User: One phenylalanine stands out on this target, an aromatic side chain on a strand, where a binder could rest greasy residues. The target is the bacterial enzyme NADPH-dependent 7-cyano-7-deazaguanine reductase, which helps make the modified tRNA base queuosine. Here are the two chains to start from.
Target sequence: MADPKILETFPNPAPQRDYVIEHTHHEFTSLCPITGHPDFAHITVRYVADKICVELKSLKLYFHAFRNEGIFFEAVTNKICDDLGTVLKPRQLTIIADWKARGGFTSVITAEWKPAARKGRSAR
Starting binder sequence: QKHYLSREQVELNIQVLRDSIAAKRAMIASGMVTGEEEAMLRRWLAGDQRDLRGYEAYLRSFDQ

Modelled complex:
């Protein structure tokens, strides 16, 4: 399984502004967990940075680490979302995985990271 | 000499690229992909090989 330790970061150069960063990786591949057939996707990372941004070459290598993973589309997409959310702790994060057609379907899986909800506790 | 990446990180990146290259070669050899998909994988393989050479040179710079 791809290790989020591959991901490197750098300081957000404009933390006072909520600007949207969108990176699309066109070379994503993994393996079908049932057949072993290669699967192909375009993975879009869309986020509003808080303190740090992801370094692009490390993101490419992080995606390359999935190449031999026999893993469902839904699991891949959600793992990328969880790993990037945990590493970046962004103000907003969405992962859009656009999977190349197989078996008569095209599949687009969208996973949304949300910062930890306000922790409220009702006293009684 | 400036090293933005640690030796450990460069070694990890090299291993990831070697595994990626091997996987892409296996996908091509399997016969499961043909035509445009095969051509695409061959282009991506060449890119991985270029990146690997870059990280290998980076790794050697620690021994200078």
Which residue is that phenylalanine, and what surrounds it?

Model: It is the target's Phe40. In the modelled complex, the binder's Val33, Glu37, Met40, Leu41 and Trp44 all lie against it. The binder is a 64-residue minibinder; its helix 1 runs past the target's Ile6, Leu61 and Arg67, while helix 2 covers Phe40 and reaches Lys60, His64 and Lys100. Structures and outcomes alike are computer predictions, and nothing here has been measured. Each variant is compared with the template, the best design so far, and replaces it only if predicted better.

User: Take Val33 to Gly, in the loop between the helices. Is this variant predicted to be the better binder?

Model: No, it is predicted worse. In the template, Val33 sits against the target's Pro38 and Phe40. The variant's interface isn't predicted with confidence, so its new contacts can't be read. A likely reason is that glycine has no side chain to cover those two residues.

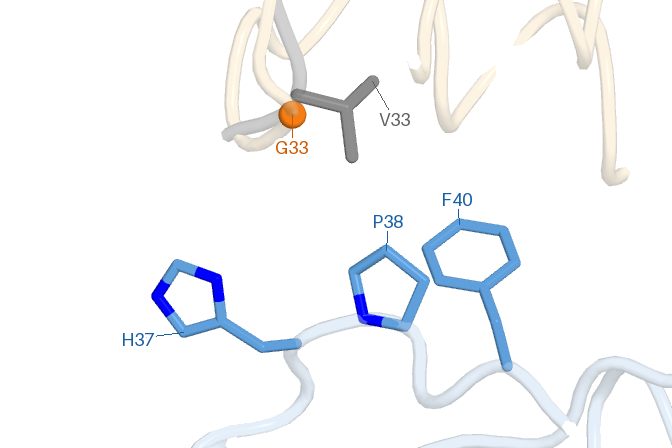
Val33 to Gly beside the target's His37, Pro38 and Phe40, with the old side chain gray, the new one orange and the target's residues blue. Only one of the repeated predictions is pictured each time, with dashes for its possible hydrogen bonds; the description keeps to bonds found in a majority of the models.

User: Now a double variant: Leu17 to Phe in helix 1 and Glu37 to Ile in helix 2. Does the pair raise binding?

Model: It doesn't; predicted binding drops. Leu17 touches the target's Leu61, and Glu37 lies on Phe40 while forming a salt bridge with Lys100. Isoleucine can't make that salt bridge, which may contribute, but the pair doesn't show which substitution does the harm. The model gives no reliable placement for either new side chain.

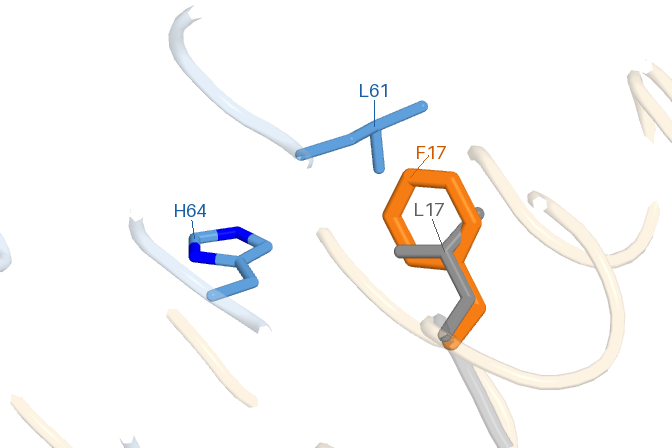
Leu17 to Phe, laid onto the earlier design's pose, near the target's Leu61 and His64.

User: Does Asp19 to Trp, in helix 1, undermine what the template already does well?

Model: Yes, by prediction it undermines it. Asp19 forms a salt bridge with the target's Arg67. Tryptophan is large and uncharged, so the lost charge pairing probably matters. Where the new ring would settle remains unclear.

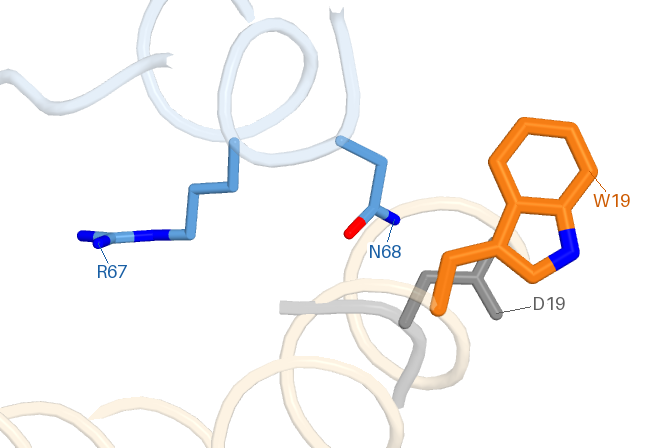
Asp19 to Trp near the target's Arg67 and Asn68.

User: Gln9 to Glu and Asp19 to Glu come together, both in helix 1. Is that variant predicted to be the better binder?

Model: No, predicted worse. Gln9 lies against the target's Glu8, and Asp19 pairs with Arg67. Glu9 would put a negative charge near another negative charge, a plausible source of trouble. Glu19 keeps its charge on a longer side chain, and its own effect can't be separated. The predicted interface is too uncertain to show new contacts.

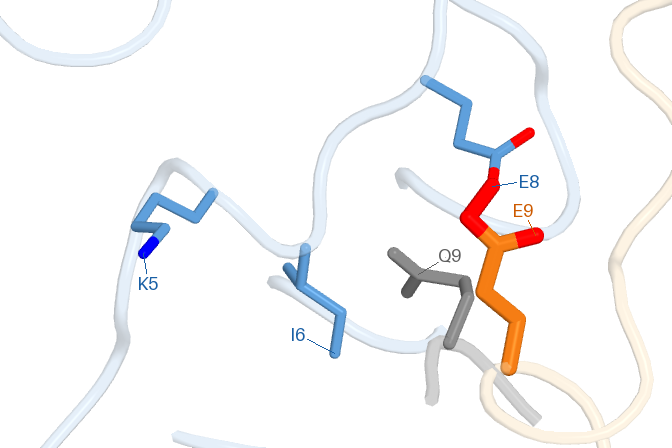
Gln9 to Glu near the target's Lys5, Ile6 and Glu8.

User: What about Asp19 to Ser alone: does it raise binding?

Model: It doesn't; it is predicted to lower it. The template's salt bridge to the target's Arg67 needs a negative charge, and serine has none. That is the likeliest explanation, though the variant's own contacts are not resolved.

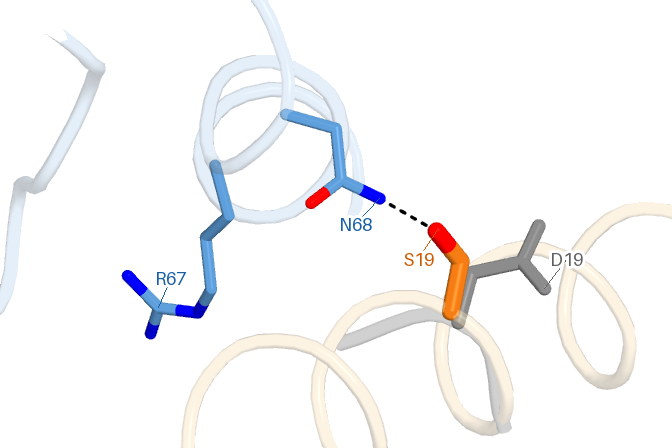
Asp19 to Ser near the target's Arg67 and Asn68.

User: Does the pair Leu12 to Phe and Ala23 to Ser, both in helix 1, undermine the template's strengths?

Model: Yes, the prediction is a weaker binder. Leu12 rests on the target's Ile6, and Ala23 on Arg67. Phenylalanine may be too bulky for the space leucine fills, but Ser23 could equally be at fault. No trustworthy new contacts emerge to settle it.

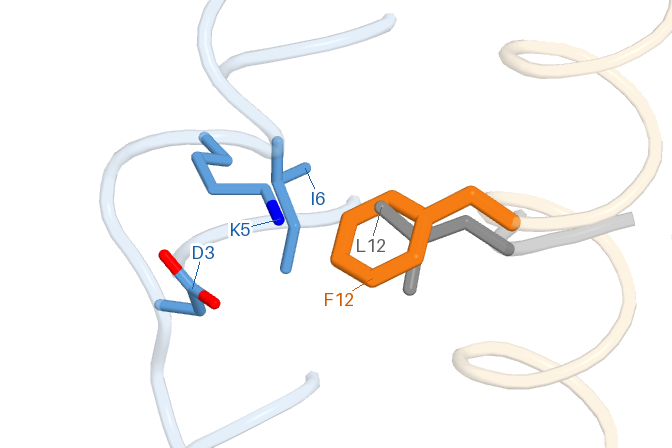
Leu12 to Phe near the target's Asp3, Lys5 and Ile6.

User: Asp48 to Lys, in helix 2: is that the better binder?

Model: No, predicted worse. Asp48 hydrogen-bonds to the target's His64. Lysine swaps a negative charge for a positive one, which probably suits this spot poorly, with Lys60 also nearby on the target. The variant's pose is too uncertain to say what Lys48 touches.

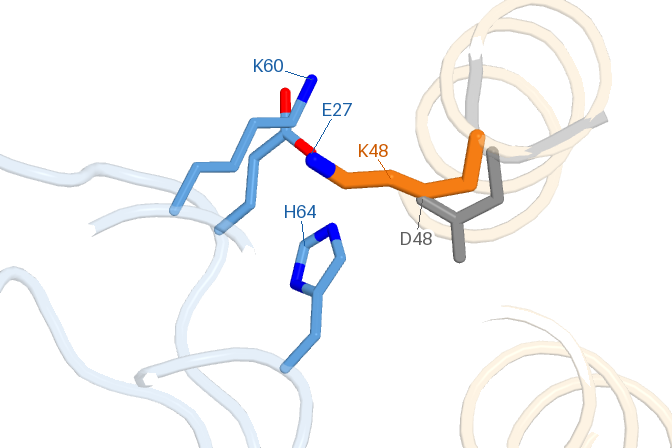
Asp48 to Lys, laid onto the earlier design's pose, near the target's Glu27, Lys60 and His64.

User: Does combining Gln9 to Glu with Leu41 to Phe, in helix 2, raise binding?

Model: It doesn't; binding is predicted to fall. Gln9 touches the target's Glu8, and Leu41 touches Phe40. As before, Glu9 would bring like charges together, which may explain part of the loss. Phe41 could also contribute, and the unsettled model doesn't divide the blame.

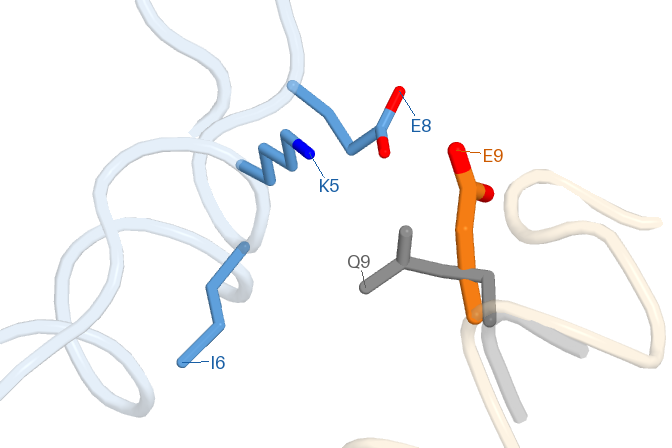
Gln9 to Glu near the target's Lys5, Ile6 and Glu8.

User: Glu37 to Met and Asp48 to His, both in helix 2: do they undermine what the template does well?

Model: Yes, the pair is predicted to bind less well. Glu37 gives a salt bridge to the target's Lys100 and contact with Phe40; Asp48 gives a hydrogen bond to His64. Both substitutions remove a negative charge, a likely cost beside basic residues. Which one costs more is unknown, as the new contacts are not predicted reliably.

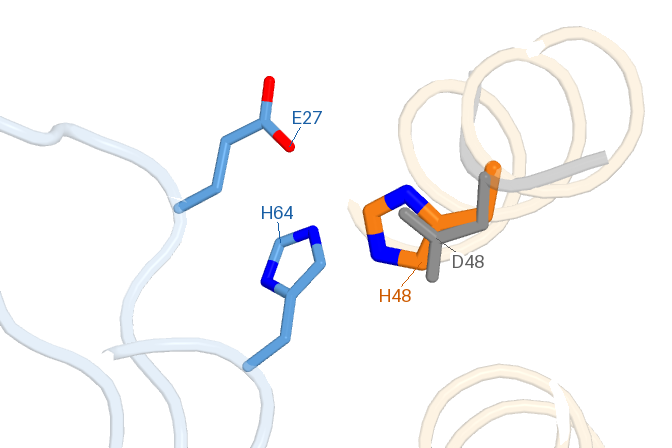
Asp48 to His, laid onto the earlier design's pose, near the target's Glu27 and His64.

User: Is the variant with Asp48 to Gly and Asp51 to Ser, again in helix 2, predicted to be better?

Model: No, predicted worse. Asp48 hydrogen-bonds to the target's His64, and Asp51 forms a salt bridge with Lys60. Two acidic side chains disappear together, so lost polar pairing is the probable reason, with the share of each left open. The model offers no dependable replacement contacts.

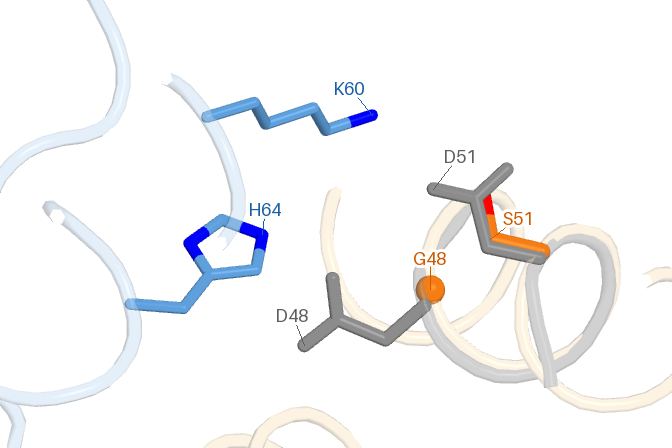
Asp51 to Ser and Asp48 to Gly, laid onto the earlier design's pose, near the target's Lys60 and His64.

User: Does Met32 to Lys, in the loop, with Met40 to Val, in helix 2, raise binding?

Model: It doesn't; the prediction is lower binding. Met32 lies on the target's His37 and Pro38, and its backbone hydrogen-bonds to His37. Met40 lies on Phe40. A charged lysine may suit proline less than methionine does, but the shorter Val40 may also cost contact. The variant's interface is not clear enough to decide.

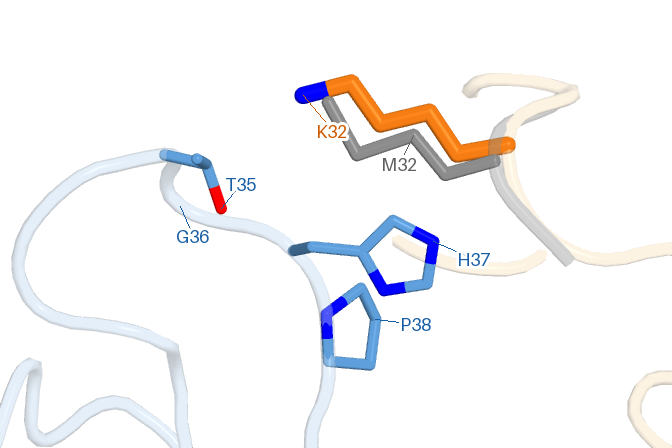
Met32 to Lys, laid onto the earlier design's pose, near the target's Thr35, Gly36, His37 and Pro38.

User: Does Glu37 to Arg undermine the template?

Model: Yes, it is predicted to weaken the binder. Glu37 touches the target's Phe40 and forms a salt bridge with Lys100. Arginine reverses the charge, so repulsion from Lys100 is a reasonable inference. This substitution is tested alone, though its final position is not predicted confidently.

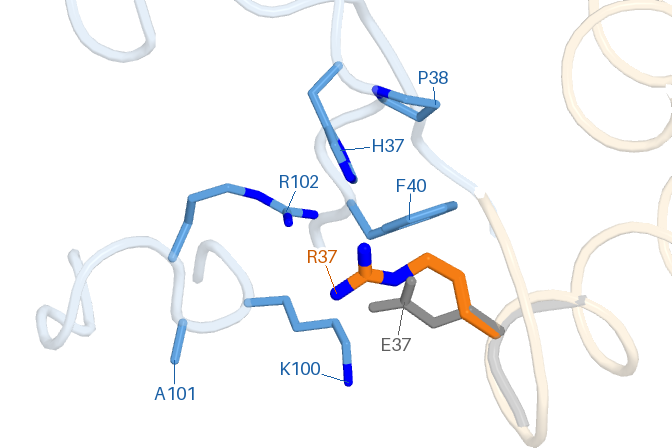
Glu37 to Arg, laid onto the earlier design's pose, near the target's His37, Pro38, Phe40, Lys100, Ala101 and Arg102.

User: Back to helix 1, with Gln9 to Arg alone. Is this variant predicted to be the better binder?

Model: Yes, predicted better, so it becomes the template. Gln9 only lies against the target's Glu8. Arg9 keeps that contact, adds a salt bridge with Glu8, and its side chain hydrogen-bonds to the backbone of Lys5 and Ile6. Opposite charges probably drive the gain. Elsewhere, Val16 now reaches Leu61, Ser20 reaches His64 and Met27 reaches Leu31.

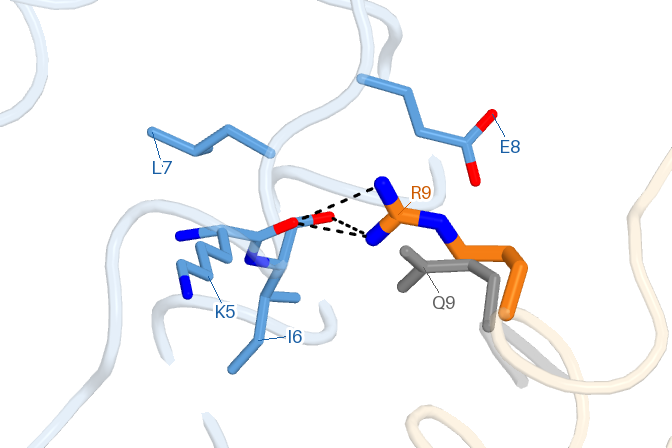
Gln9 to Arg near the target's Lys5, Ile6, Leu7 and Glu8.

User: With Arg9 in the template, does Ser20 to Met in helix 1, plus Met32 to Gln in the loop, raise binding?

Model: It doesn't; it is predicted to lower it by a large margin. Ser20 lies against the target's His64, and Met32 against His37 and Pro38. Met20 is much bulkier than serine and may crowd the interface, but Gln32 changes at the same time. Neither new side chain has a reliable predicted position.

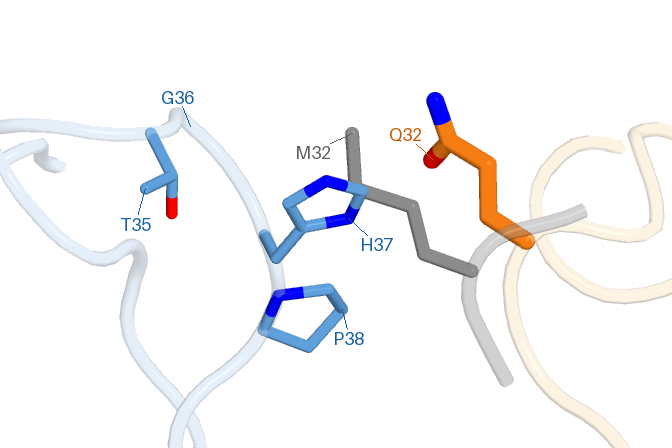
Met32 to Gln near the target's Thr35, Gly36, His37 and Pro38.

User: Does Ser20 to Leu with Met32 to Ile undermine that template?

Model: Yes, and severely, according to the prediction. The template contacts at stake are the same: Ser20 with the target's His64, Met32 with His37 and Pro38. Ile32 is apolar like methionine, so polarity doesn't account for this loss. Bulk at position 20 remains a possible cause, but the pair doesn't isolate it, and the modelled contacts are too unsure to help.

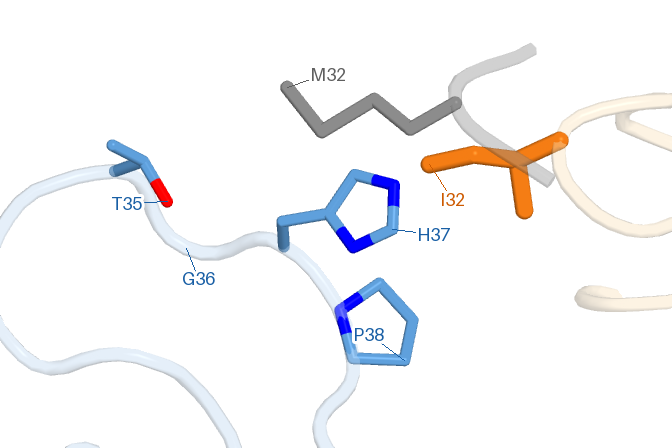
Met32 to Ile near the target's Thr35, Gly36, His37 and Pro38.

User: Is the variant with Leu12 to Met and Leu17 to Phe, both in helix 1, predicted to be the better binder?

Model: No, predicted worse, and this time the contacts are readable. Met12 keeps the target's Ile6 but loses Lys5. Phe17 keeps Leu61 and adds His64, and Ser20 gains a hydrogen bond to His64. Against that, Val16 loses Ala65, Met27 loses Leu31, and Asp48 gives up its hydrogen bond to His64 and sits near the like-charged Glu27. The losses elsewhere probably outweigh the local gains.

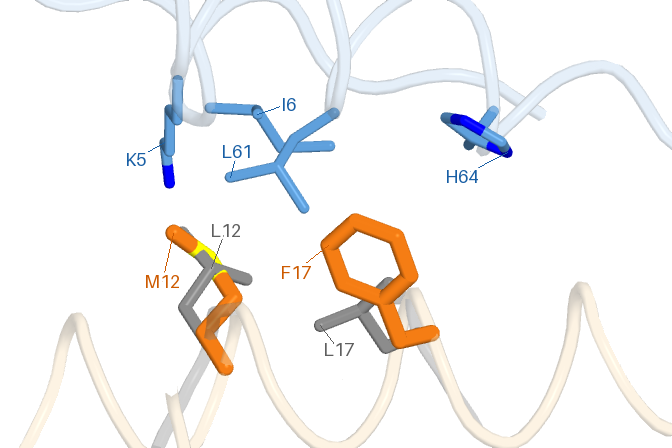
Leu17 to Phe and Leu12 to Met near the target's Lys5, Ile6, Leu61 and His64.

User: Does Trp44 to Gln, in helix 2, raise binding?

Model: It doesn't; predicted binding falls sharply. Trp44 spreads over the target's His26, Glu27, Thr29 and Phe40. Glutamine is smaller, polar and not aromatic, so it probably can't replace that broad contact. No confident arrangement of the variant is available to check this.

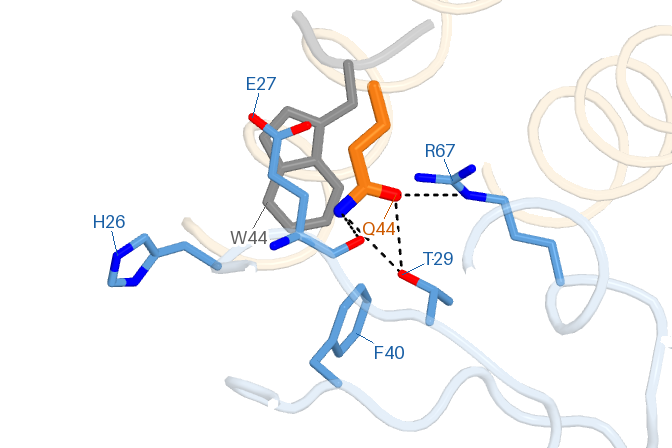
Trp44 to Gln near the target's His26, Glu27, Thr29, Phe40 and Arg67.

User: Does Leu41 to Ala, also in helix 2, undermine the template?

Model: Yes, badly, by prediction. Leu41 lies against the target's Phe40. Alanine is apolar too but much smaller, so lost apolar contact is the likely reason. The variant's remaining contacts can't be trusted in detail.

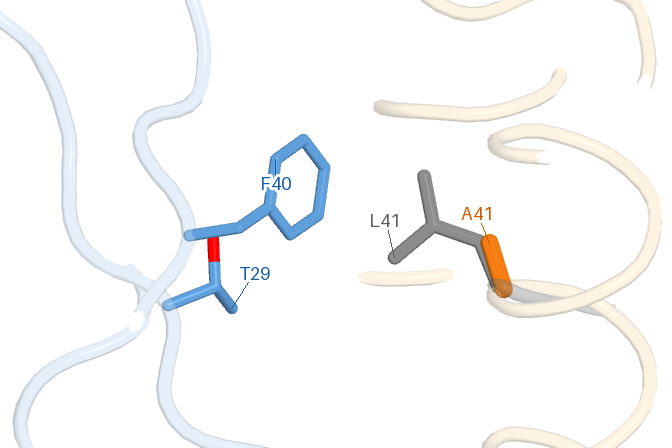
Leu41 to Ala near the target's Thr29 and Phe40.

User: Is the variant with Lys24 to Leu, in helix 1, and Gly54 to Ala, in helix 2, predicted to be the better binder?

Model: Yes, predicted far better, and both substitutions enter the template. Lys24 makes only marginal contact with the target's His64, whereas Leu24 lies against Arg67. Position 54 has no steady target contact before or after. Ser20 trades its contact with His64 for a hydrogen bond to Arg67, Ala23 reaches Asn68 and Met32 reaches Gly36. Val16 loses Ala65, and Trp44 loses His26. Removing a positive charge near Arg67 may help, but the pair doesn't isolate Leu24's share from Ala54's.

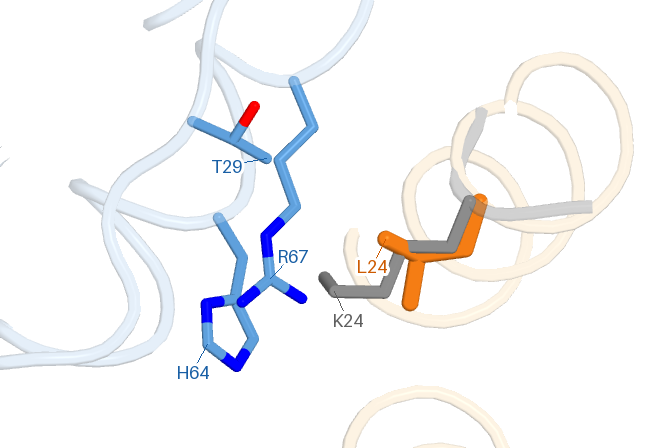
Lys24 to Leu near the target's Thr29, His64 and Arg67.

User: Which design is best overall, then?

Model: This last template, carrying Arg9, Leu24 and Ala54. It is predicted to be far better than the starting design, with a confidently modelled interface.
Final binder sequence: QKHYLSRERVELNIQVLRDSIAALRAMIASGMVTGEEEAMLRRWLAGDQRDLRAYEAYLRSFDQ

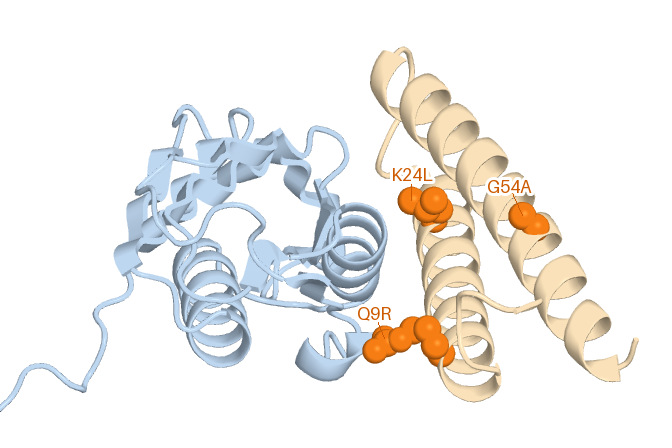
The whole final complex, target pale blue and binder pale orange, with the side chains that differ from the start shown as orange spheres.

User: So what does this target want from a binder?

Model: The predictions favor an apolar and aromatic cover over the target's Phe40, with charged residues placed around it. Keep Trp44 broad and aromatic, and Leu41 at leucine's size: alanine alone is far worse there, while phenylalanine is tried only alongside Glu9. Val33 needs its side chain. Met32 and Met40 look worth keeping, though their substitutions always come in pairs.

Around that cover, match charges. Position 9 favors arginine facing the target's Glu8; glutamate there appears only in losing pairs. Position 37 favors glutamate facing Lys100, and Asp48 favors an acid near His64 and Arg67. Asp51 pairs with Lys60, but its loss is tested only together with Asp48's. Asp19 also seems best kept, although its salt bridge to Arg67 appears in the starting model and not in the final one.

Along helix 1, the predictions favor leucine at 12 and 17 near Ile6 and Leu61, and small serine at 20, again with the doubt that paired substitutions leave. Leucine at 24 is promising beside Arg67, but its benefit is not separated from Ala54's. Avoid like charges facing each other, gaps over Phe40, and extra bulk where a small residue already fits.